Target, a WXG100 family type VII secretion target (possibly one domain of it): MTITTAVNEAKDDLDTALGEAQRLELLLPPMLSDLQRYFGGSDDTLAQIGHALDIVHAKLRKVRASL
Starting binder, an 86-residue helical minibinder: SLEEVAKRHHYLYYFLRDEDVRKALRLMSRAVKEDDPKAARKLEILADAAEEVRDMDEEEFERKYGNNPEAIMELAKKLWEKLRAN

Computed backbone of the complex, before any changes:
Amino acid sequence: MTITTAVNEAKDDLDTALGEAQRLELLLPPMLSDLQRYFGGSDDTLAQIGHALDIVHAKLRKVRASL
Amino acid sequence: SLEEVAKRHHYLYYFLRDEDVRKALRLMSRAVKEDDPKAARKLEILADAAEEVRDMDEEEFERKYGNNPEAIMELAKKLWEKLRAN
């Protein structure tokens, strides 16, 4: 495997991960909100996941831009 | 309603059966681990959530869960309990 081929595969993998992260950002907040409402409990899981997704997007976009 | 909640979770579990989705969740977990280890663990828990159904073929999955809100909500309850414990 050449270096150019490995870099292109890494770009494709990052693009896939960024796309899935966007889809998860749309899916997870309503789902987690439903779980909290239906099964109860007061905790910060929804806020924690939302914050983590923001961090992930920033980090993955930075790495993708460096390629 | 319970049916709308179950439909949303059914789509999530269908989505999580995709290896690319699980790989993305684990990559996301690694990316956030130094900044927020609790969130990293929750992302790993999400990646593992489909463990019981990931090896089913699509016809078997839809037969068991496509019209079965109670089965989907059992998976959702297990997931929620794991997320809260961390």

WXG100 proteins are small helical proteins exported by type VII secretion systems. All structures and binding effects described here are model predictions, not measurements, and experiments may show something different.

The site on the target is largely helical and greasy. Leu24, Leu27, Leu28, Met31 and Leu35 form one nonpolar stretch, Ile49, Ala52, Leu53, Ile55 and Val56 another, and Tyr38 and Phe39 add an aromatic patch. Charged residues, including Glu20, Asp34, Asp43 and Lys59, lie among them. In the starting binder, helix 1 runs along the leucine-rich stretch, with Phe15 at its center. Helix 2 sends Met28 and Val32 toward Ala52, Ile55 and Val56. On helix 3, Lys42 hydrogen-bonds to target Thr45 and Gln48. On helix 5, Trp80 covers Leu35 and Phe39, and Arg84 pairs with Asp43.

## Design 1: positions 8, 21, 36 and 43

This design has leucine in place of Arg8, arginine in place of Val21, alanine in place of Asp36 and phenylalanine in place of Leu43. The four mutations together give a predicted gain in affinity, and the design becomes the running best. Arg8, on helix 1, pairs with target Asp34 and touches Pro30 and Met31; Leu8 gives up that salt bridge and rests on Tyr38 and Phe39 instead. The neighboring binder residue Lys7 now pairs with Asp34. On helix 2, Val21 has little contact, whereas Arg21 forms a salt bridge with target Glu20, though it also sits near the like-charged Arg23. On helix 3, Phe43 reaches Ile49, Ala52 and Leu53, which Leu43 hardly meets. Position 36, in a loop, stays marginal. The likely benefit is more nonpolar contact plus a new charge pair, but the shares cannot be separated.

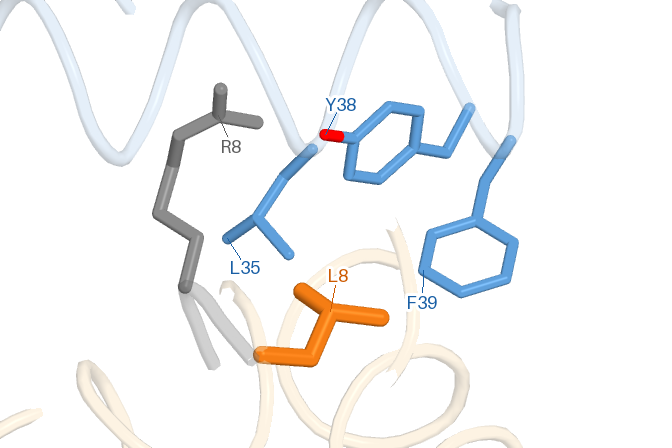
Leucine in place of Arg8, with the old side chain in gray, the new one in orange and target residues Leu35, Tyr38 and Phe39 in blue. Dashes in these pictures mark polar contacts in a single prediction; some don't hold up in repeat predictions, and the text doesn't count them.

## Design 2: positions 15, 25, 43 and 77

Here histidine replaces Phe15, isoleucine replaces Leu25, tryptophan replaces Phe43 and arginine replaces Lys77. When introduced into this binder, the set is predicted to impair binding to the target severely, so the running best stands. Phe15 packs against target Leu24, Leu28 and Met31 from helix 1; His15 holds no lasting contact. Ile25 also loses most of the grip that Leu25 has on Leu24. Trp43 keeps the contacts of Phe43 and adds Leu24 and Leu28, while Arg77 stays on Phe39 as Lys77 does. The loss of a nonpolar aromatic ring from a greasy pocket is a plausible cause, but the design does not isolate it.

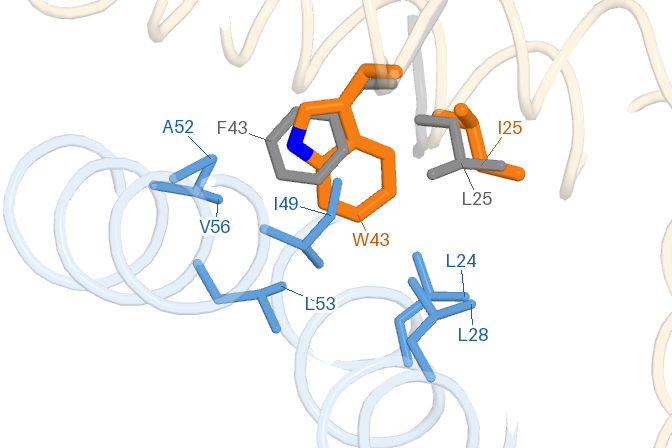
Tryptophan in place of Phe43 and isoleucine in place of Leu25, near target residues Leu24, Leu28, Ile49, Ala52, Leu53 and Val56.

## Design 3: positions 42, 46, 76 and 77

This design carries arginine in place of Lys42, tyrosine in place of Leu46, valine in place of Ala76 and arginine in place of Lys77. With these mutations, the predicted affinity of the binder for the target falls sharply, and the running best is kept. The local contacts mostly survive: Arg42 still hydrogen-bonds to Gln48, Tyr46 touches Leu28 and gains Leu32, and Val76 and Arg77 remain on Phe39. The binder as a whole moves, however, and Lys7 loses its salt bridge with Asp34. Larger side chains at positions 42, 46 and 76 may fit poorly in a close-packed interface, though the contacts do not show which one matters.

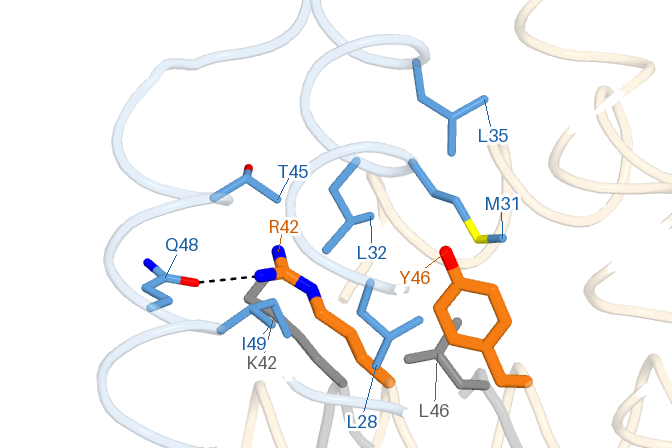
Arginine in place of Lys42 and tyrosine in place of Leu46, near target residues Leu28, Met31, Leu32, Leu35, Thr45, Gln48 and Ile49.

## Design 4: positions 38 and 46

Threonine replaces Lys38 and glutamine replaces Leu46, both on helix 3. Predicted affinity after the two mutations stands below that of the running best, which is retained. Position 38 only grazes target Gln48 before and after. Gln46 still lies on Leu28, as Leu46 does, but it brings a polar group to a nonpolar neighbor, which probably costs something. Over on helix 1, the unchanged Tyr11 also loses its packing and hydrogen bond with target Asp34.

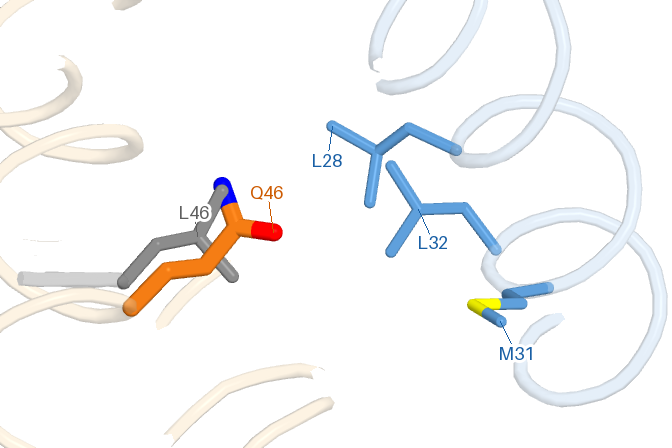
Glutamine in place of Leu46, near target residues Leu28, Met31 and Leu32.

## Design 5: positions 8 and 83

The mutations are phenylalanine in place of Leu8 and glutamate in place of Leu83. The pair gives a large predicted loss of affinity, and the running best does not change. Leu8 sits on target Tyr38 and Phe39 from helix 1, and Leu83, on helix 5, lightly meets Leu32 and Thr45. The model finds no reliable placement for the new complex, so its contacts cannot be read. A negative charge beside Leu32 and a bulkier ring at position 8 are both possible reasons.

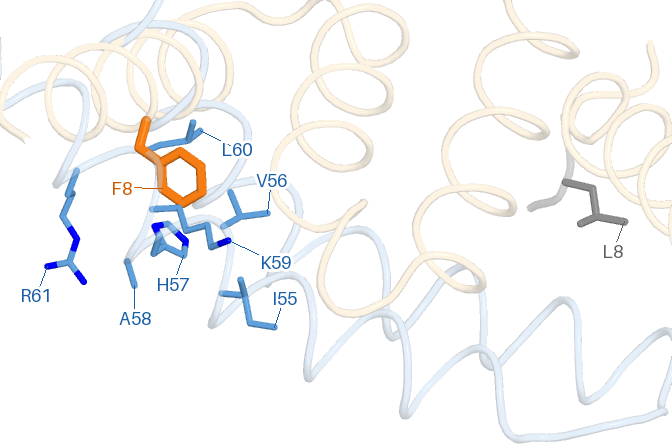
Phenylalanine in place of Leu8, laid onto the earlier design's pose, where target residues Ile55 to Arg61 are drawn.

## Design 6: positions 12 and 31

Tyrosine replaces Leu12 on helix 1, and leucine replaces Ala31 on helix 2. When introduced into this binder, the pair is predicted to improve binding to the target, and it is carried forward as the new running best. Position 12 has no lasting contact with either residue. Ala31 touches target Leu60; Leu31 does too, and the backbone at this position now hydrogen-bonds to Lys59. The larger nonpolar side chain probably suits the edge near Leu60, although Tyr12 cannot be ruled out as a contributor.

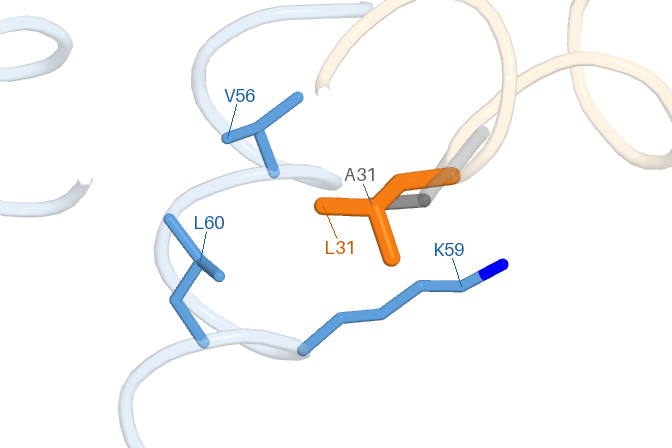
Leucine in place of Ala31, near target residues Val56, Lys59 and Leu60.

## Design 7: positions 11 and 28

Lysine replaces Tyr11 and leucine replaces Met28. With these two mutations, the predicted affinity of the binder for the target falls, so the running best remains. Tyr11, on helix 1, packs on target Met31 and Asp34 and hydrogen-bonds to Asp34; Lys11 has neither contact and lies on Leu27. On helix 2, Leu28 keeps Leu24 and Val56 but loses Leu53, which Met28 reaches. The loss of the aromatic ring and hydrogen bond of Tyr11 is the larger visible change, and may weigh more.

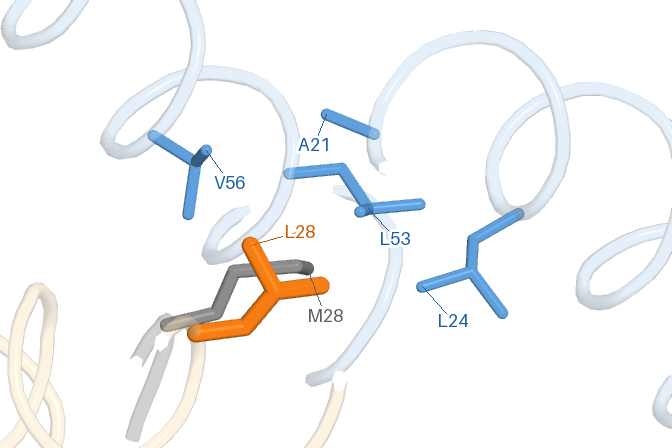
Leucine in place of Met28, near target residues Ala21, Leu24, Leu53 and Val56.

## Design 8: positions 25 and 36

This design has lysine in place of Leu25 and arginine in place of Ala36. Predicted affinity after the mutations stands far below that of the running best, which is kept. Leu25, on helix 2, packs on target Leu24, while Ala36, in the following loop, only brushes Ile55. No dependable pose emerges for the new complex. Burying the charge of Lys25 against a leucine is a likely penalty, but Arg36 may share the blame.

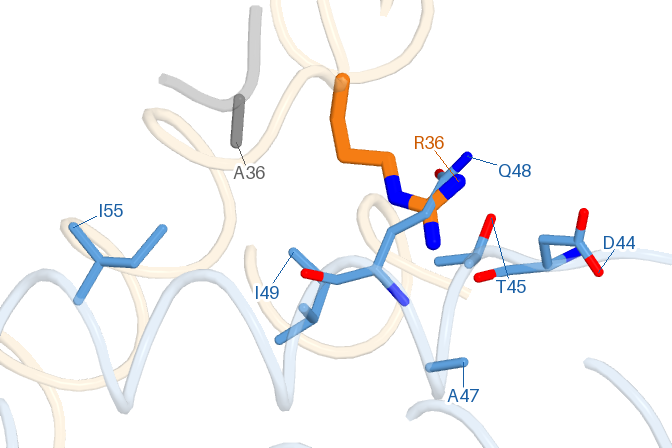
Arginine in place of Ala36, laid onto the earlier design's pose, near target residues Asp44, Thr45, Ala47, Gln48, Ile49 and Ile55.

## Design 9: positions 42 and 84

Leucine replaces Lys42 and histidine replaces Arg84. The result is a large predicted loss of affinity, and the running best carries on unchanged. Lys42, on helix 3, hydrogen-bonds to target Thr45 and Gln48. Arg84, on helix 5, packs on Gly41 and Asp43 and hydrogen-bonds to the backbone of Ser42. The model cannot settle on a placement for the variant. Leu42 has no polar group with which to replace those hydrogen bonds, which fits the outcome without proving its cause.

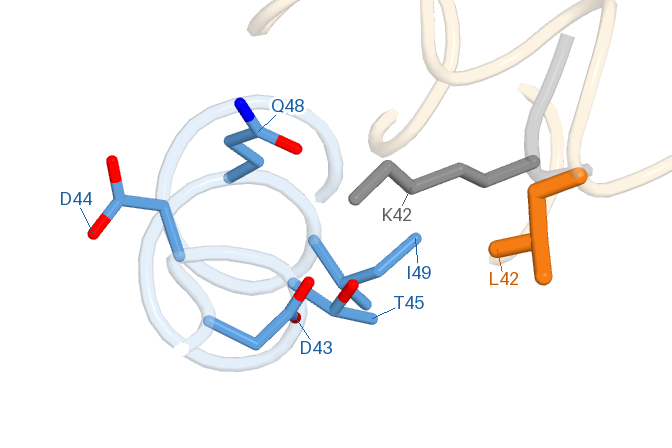
Leucine in place of Lys42, laid onto the earlier design's pose, near target residues Asp43, Asp44, Thr45, Gln48 and Ile49.

## Design 10: positions 8 and 35

Methionine replaces Leu8, and glutamate replaces Asp35. When introduced into this binder, the two are predicted to improve binding to the target, and the design becomes the running best. Leu8 packs on target Tyr38; Met8 keeps that contact and adds Leu35. On helix 2, Asp35 pairs with Lys59, and Glu35 holds the same salt bridge while also packing on Ile55. Both new side chains are longer and keep the character of the old, which may be why they gain contact at no visible local cost.

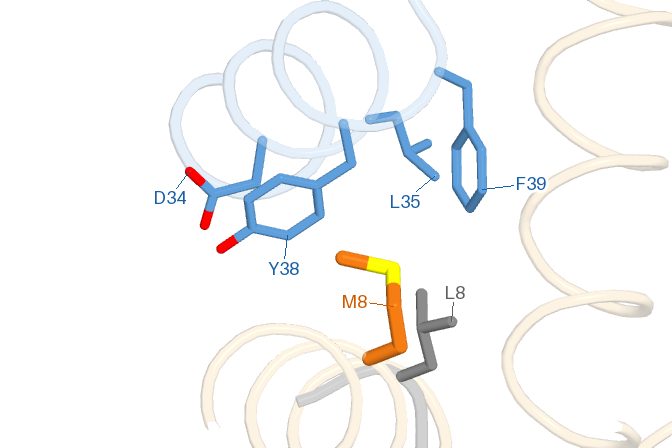
Methionine in place of Leu8, near target residues Asp34, Leu35, Tyr38 and Phe39.

## Design 11: positions 4, 15, 27 and 83

The four mutations are aspartate in place of Glu4, glutamine in place of Phe15, isoleucine in place of Leu27 and methionine in place of Leu83. With them, the predicted affinity of the binder for the target falls, and the running best stays. Phe15 packs on target Leu24, Leu27, Leu28 and Met31, whereas Gln15 keeps only Leu27. Asp4 loses Tyr38, which Glu4 touches. Ile27 changes little, and Met83 makes firmer contact with Leu32 and Thr45. Polar Gln15 in a nonpolar pocket is the likeliest problem, though not an isolated one.

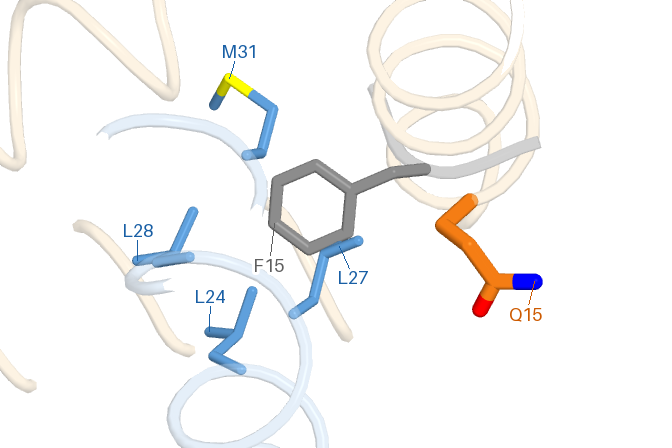
Glutamine in place of Phe15, near target residues Leu24, Leu27, Leu28 and Met31.

## Design 12: positions 15, 35, 38 and 83

Tyrosine replaces Phe15, glycine replaces Glu35, tyrosine replaces Lys38 and phenylalanine replaces Leu83. Predicted affinity after these mutations stands far below that of the running best, which is unchanged. Tyr15 hydrogen-bonds to target Glu20 but leaves Leu28 and Met31. Gly35 has no side chain to keep the Lys59 salt bridge or the Ile55 contact. Tyr38 and Phe83 both gain contacts, yet the whole binder shifts. The lost charge pair probably contributes, alongside the poorer fit at position 15.

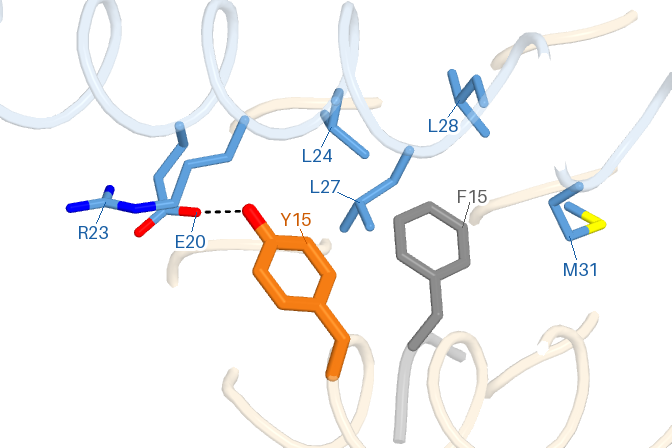
Tyrosine in place of Phe15, near target residues Glu20, Arg23, Leu24, Leu27, Leu28 and Met31.

## Design 13: positions 11, 31, 83 and 84

This design has histidine in place of Tyr11, valine in place of Leu31, tryptophan in place of Leu83 and phenylalanine in place of Arg84. The set gives a large predicted loss of affinity, so the running best is retained. Tyr11 hydrogen-bonds to target Asp34 and to the backbone of Pro30; His11 does neither and meets only Leu27. Phe84 drops Asp43, which Arg84 touches. Val31 holds its surroundings, Trp83 gains Ile49, and the binder shifts. Losing polar contacts at two positions may outweigh the added bulk.

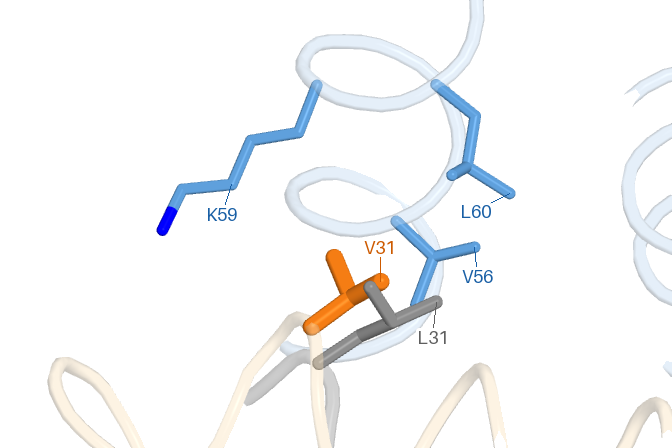
Valine in place of Leu31, near target residues Val56, Lys59 and Leu60.

## Design 14: positions 73 and 77

Tryptophan replaces Met73 and histidine replaces Lys77, both on helix 5. When introduced into this binder, the pair is predicted to impair binding to the target, and the running best holds. Met73 packs on target Phe39; Trp73 does so as well and adds Tyr38. His77 stays on Phe39, as Lys77 does. The contacts therefore do not explain the loss.

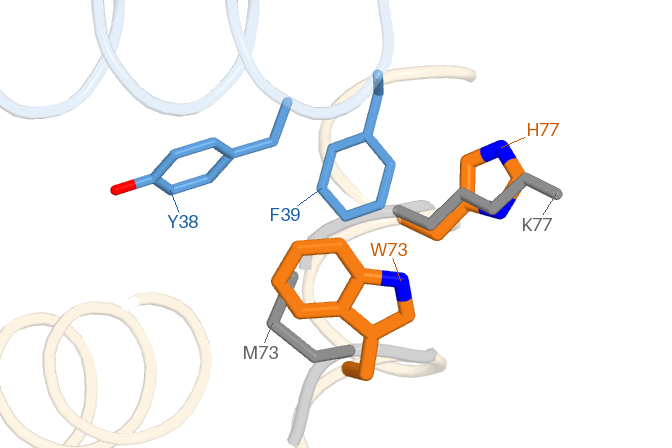
Tryptophan in place of Met73 and histidine in place of Lys77, near target residues Tyr38 and Phe39.

## Design 15: positions 9 and 74

Glutamine replaces His9 on helix 1, and alanine replaces Glu74 on helix 5. With both mutations, the predicted affinity of the binder for the target falls, and the running best is kept. Neither position has a lasting contact before or after. Elsewhere, Tyr11 loses its hydrogen bond to the backbone of target Pro30 and Met28 loses Ala21, but nothing links these changes clearly to the mutations.

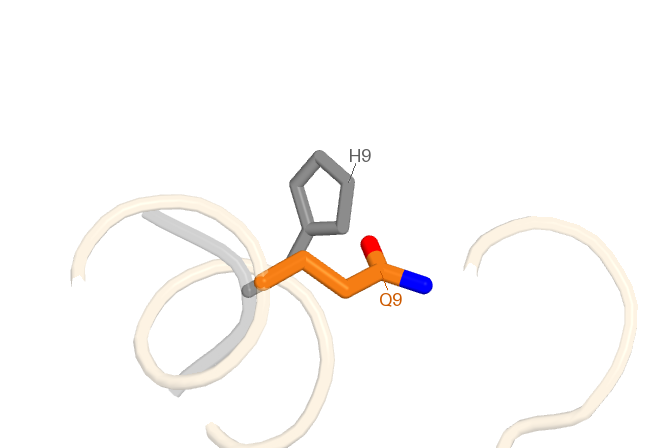
Glutamine in place of His9, with no target residue close enough to be drawn.

## Design 16: positions 15 and 38

Tyrosine replaces Phe15 and arginine replaces Lys38. Predicted affinity after the two mutations stands below that of the running best, which again stays in place. Tyr15 keeps target Leu27 but loses Leu24, Leu28 and Met31, all of which Phe15 touches. Arg38 packs on Gln48, which Lys38 only grazes. The added hydroxyl of tyrosine probably sits poorly in this nonpolar pocket, though Arg38 may also play a part.

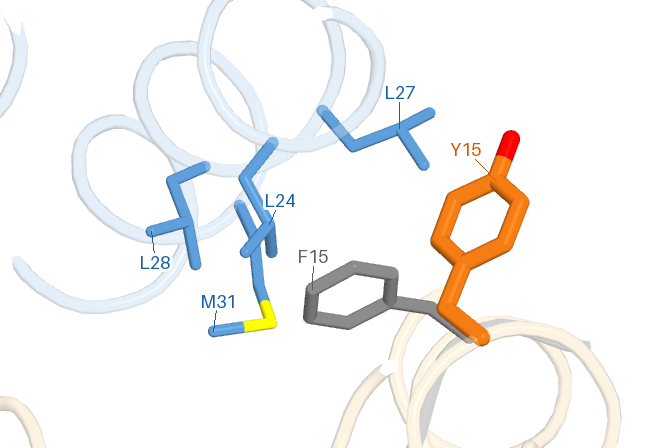
Tyrosine in place of Phe15, near target residues Leu24, Leu27, Leu28 and Met31.

## Overall best

The best design overall is Design 10, with a predicted affinity far above that of the starting binder. It differs from the start at positions 8, 12, 21, 31, 35, 36 and 43.

Final binder: SLEEVAKMHHYYYYFLRDEDRRKALRLMSRLVKEEAPKAARKFEILADAAEEVRDMDEEEFERKYGNNPEAIMELAKKLWEKLRAN

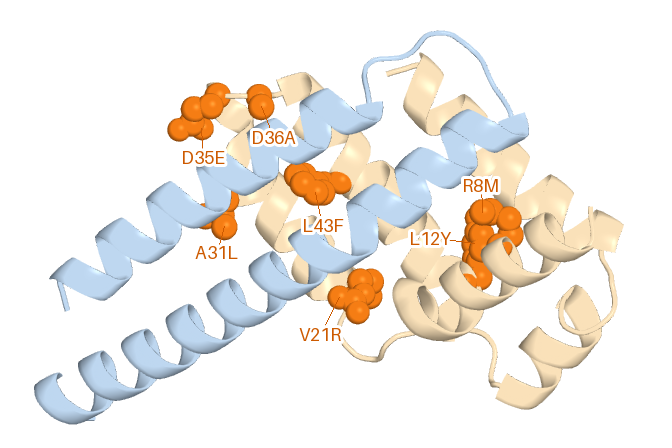
The whole final complex, with the target in pale blue, the binder in pale orange and the side chains that differ from the start as orange spheres.

## What this target wants from a binder

Most of these lessons rest on mutations made in company, so they are what the predictions favor, not proven rules.

On helix 1, the predictions favor phenylalanine at position 15, facing target Leu24, Leu27, Leu28 and Met31; histidine, glutamine and tyrosine all appear only in losing designs. Position 8 favors a flexible nonpolar side chain, methionine or leucine, near Tyr38. Tyrosine at position 11 combines ring packing with hydrogen bonds near Pro30 and Asp34, and neither lysine nor histidine reproduces this.

On helix 2, leucine at position 25 and methionine at 28 suit the greasy surface, and leucine at 31 suits the edge by Leu60. Glutamate at position 35 serves well opposite Lys59, and arginine at 21 can pair with Glu20.

On helix 3, lysine at position 42 is worth keeping for Thr45 and Gln48. Phenylalanine at 43 fills the space by Ile49, Ala52 and Leu53, and leucine at 46 matches Leu28. On helix 5, Met73, Lys77, Trp80 and Arg84 cover Phe39 and the loop around Asp43; Trp80 is never varied, so its importance is inferred from its contacts alone.

What to avoid is polar or charged groups against the leucine-rich stretch, and the loss of side chains that pair with Asp34 or Lys59. Extra bulk is no sure remedy: larger residues at position 83, and tryptophan at 43 or 73, add contacts in designs that are still predicted to bind less well.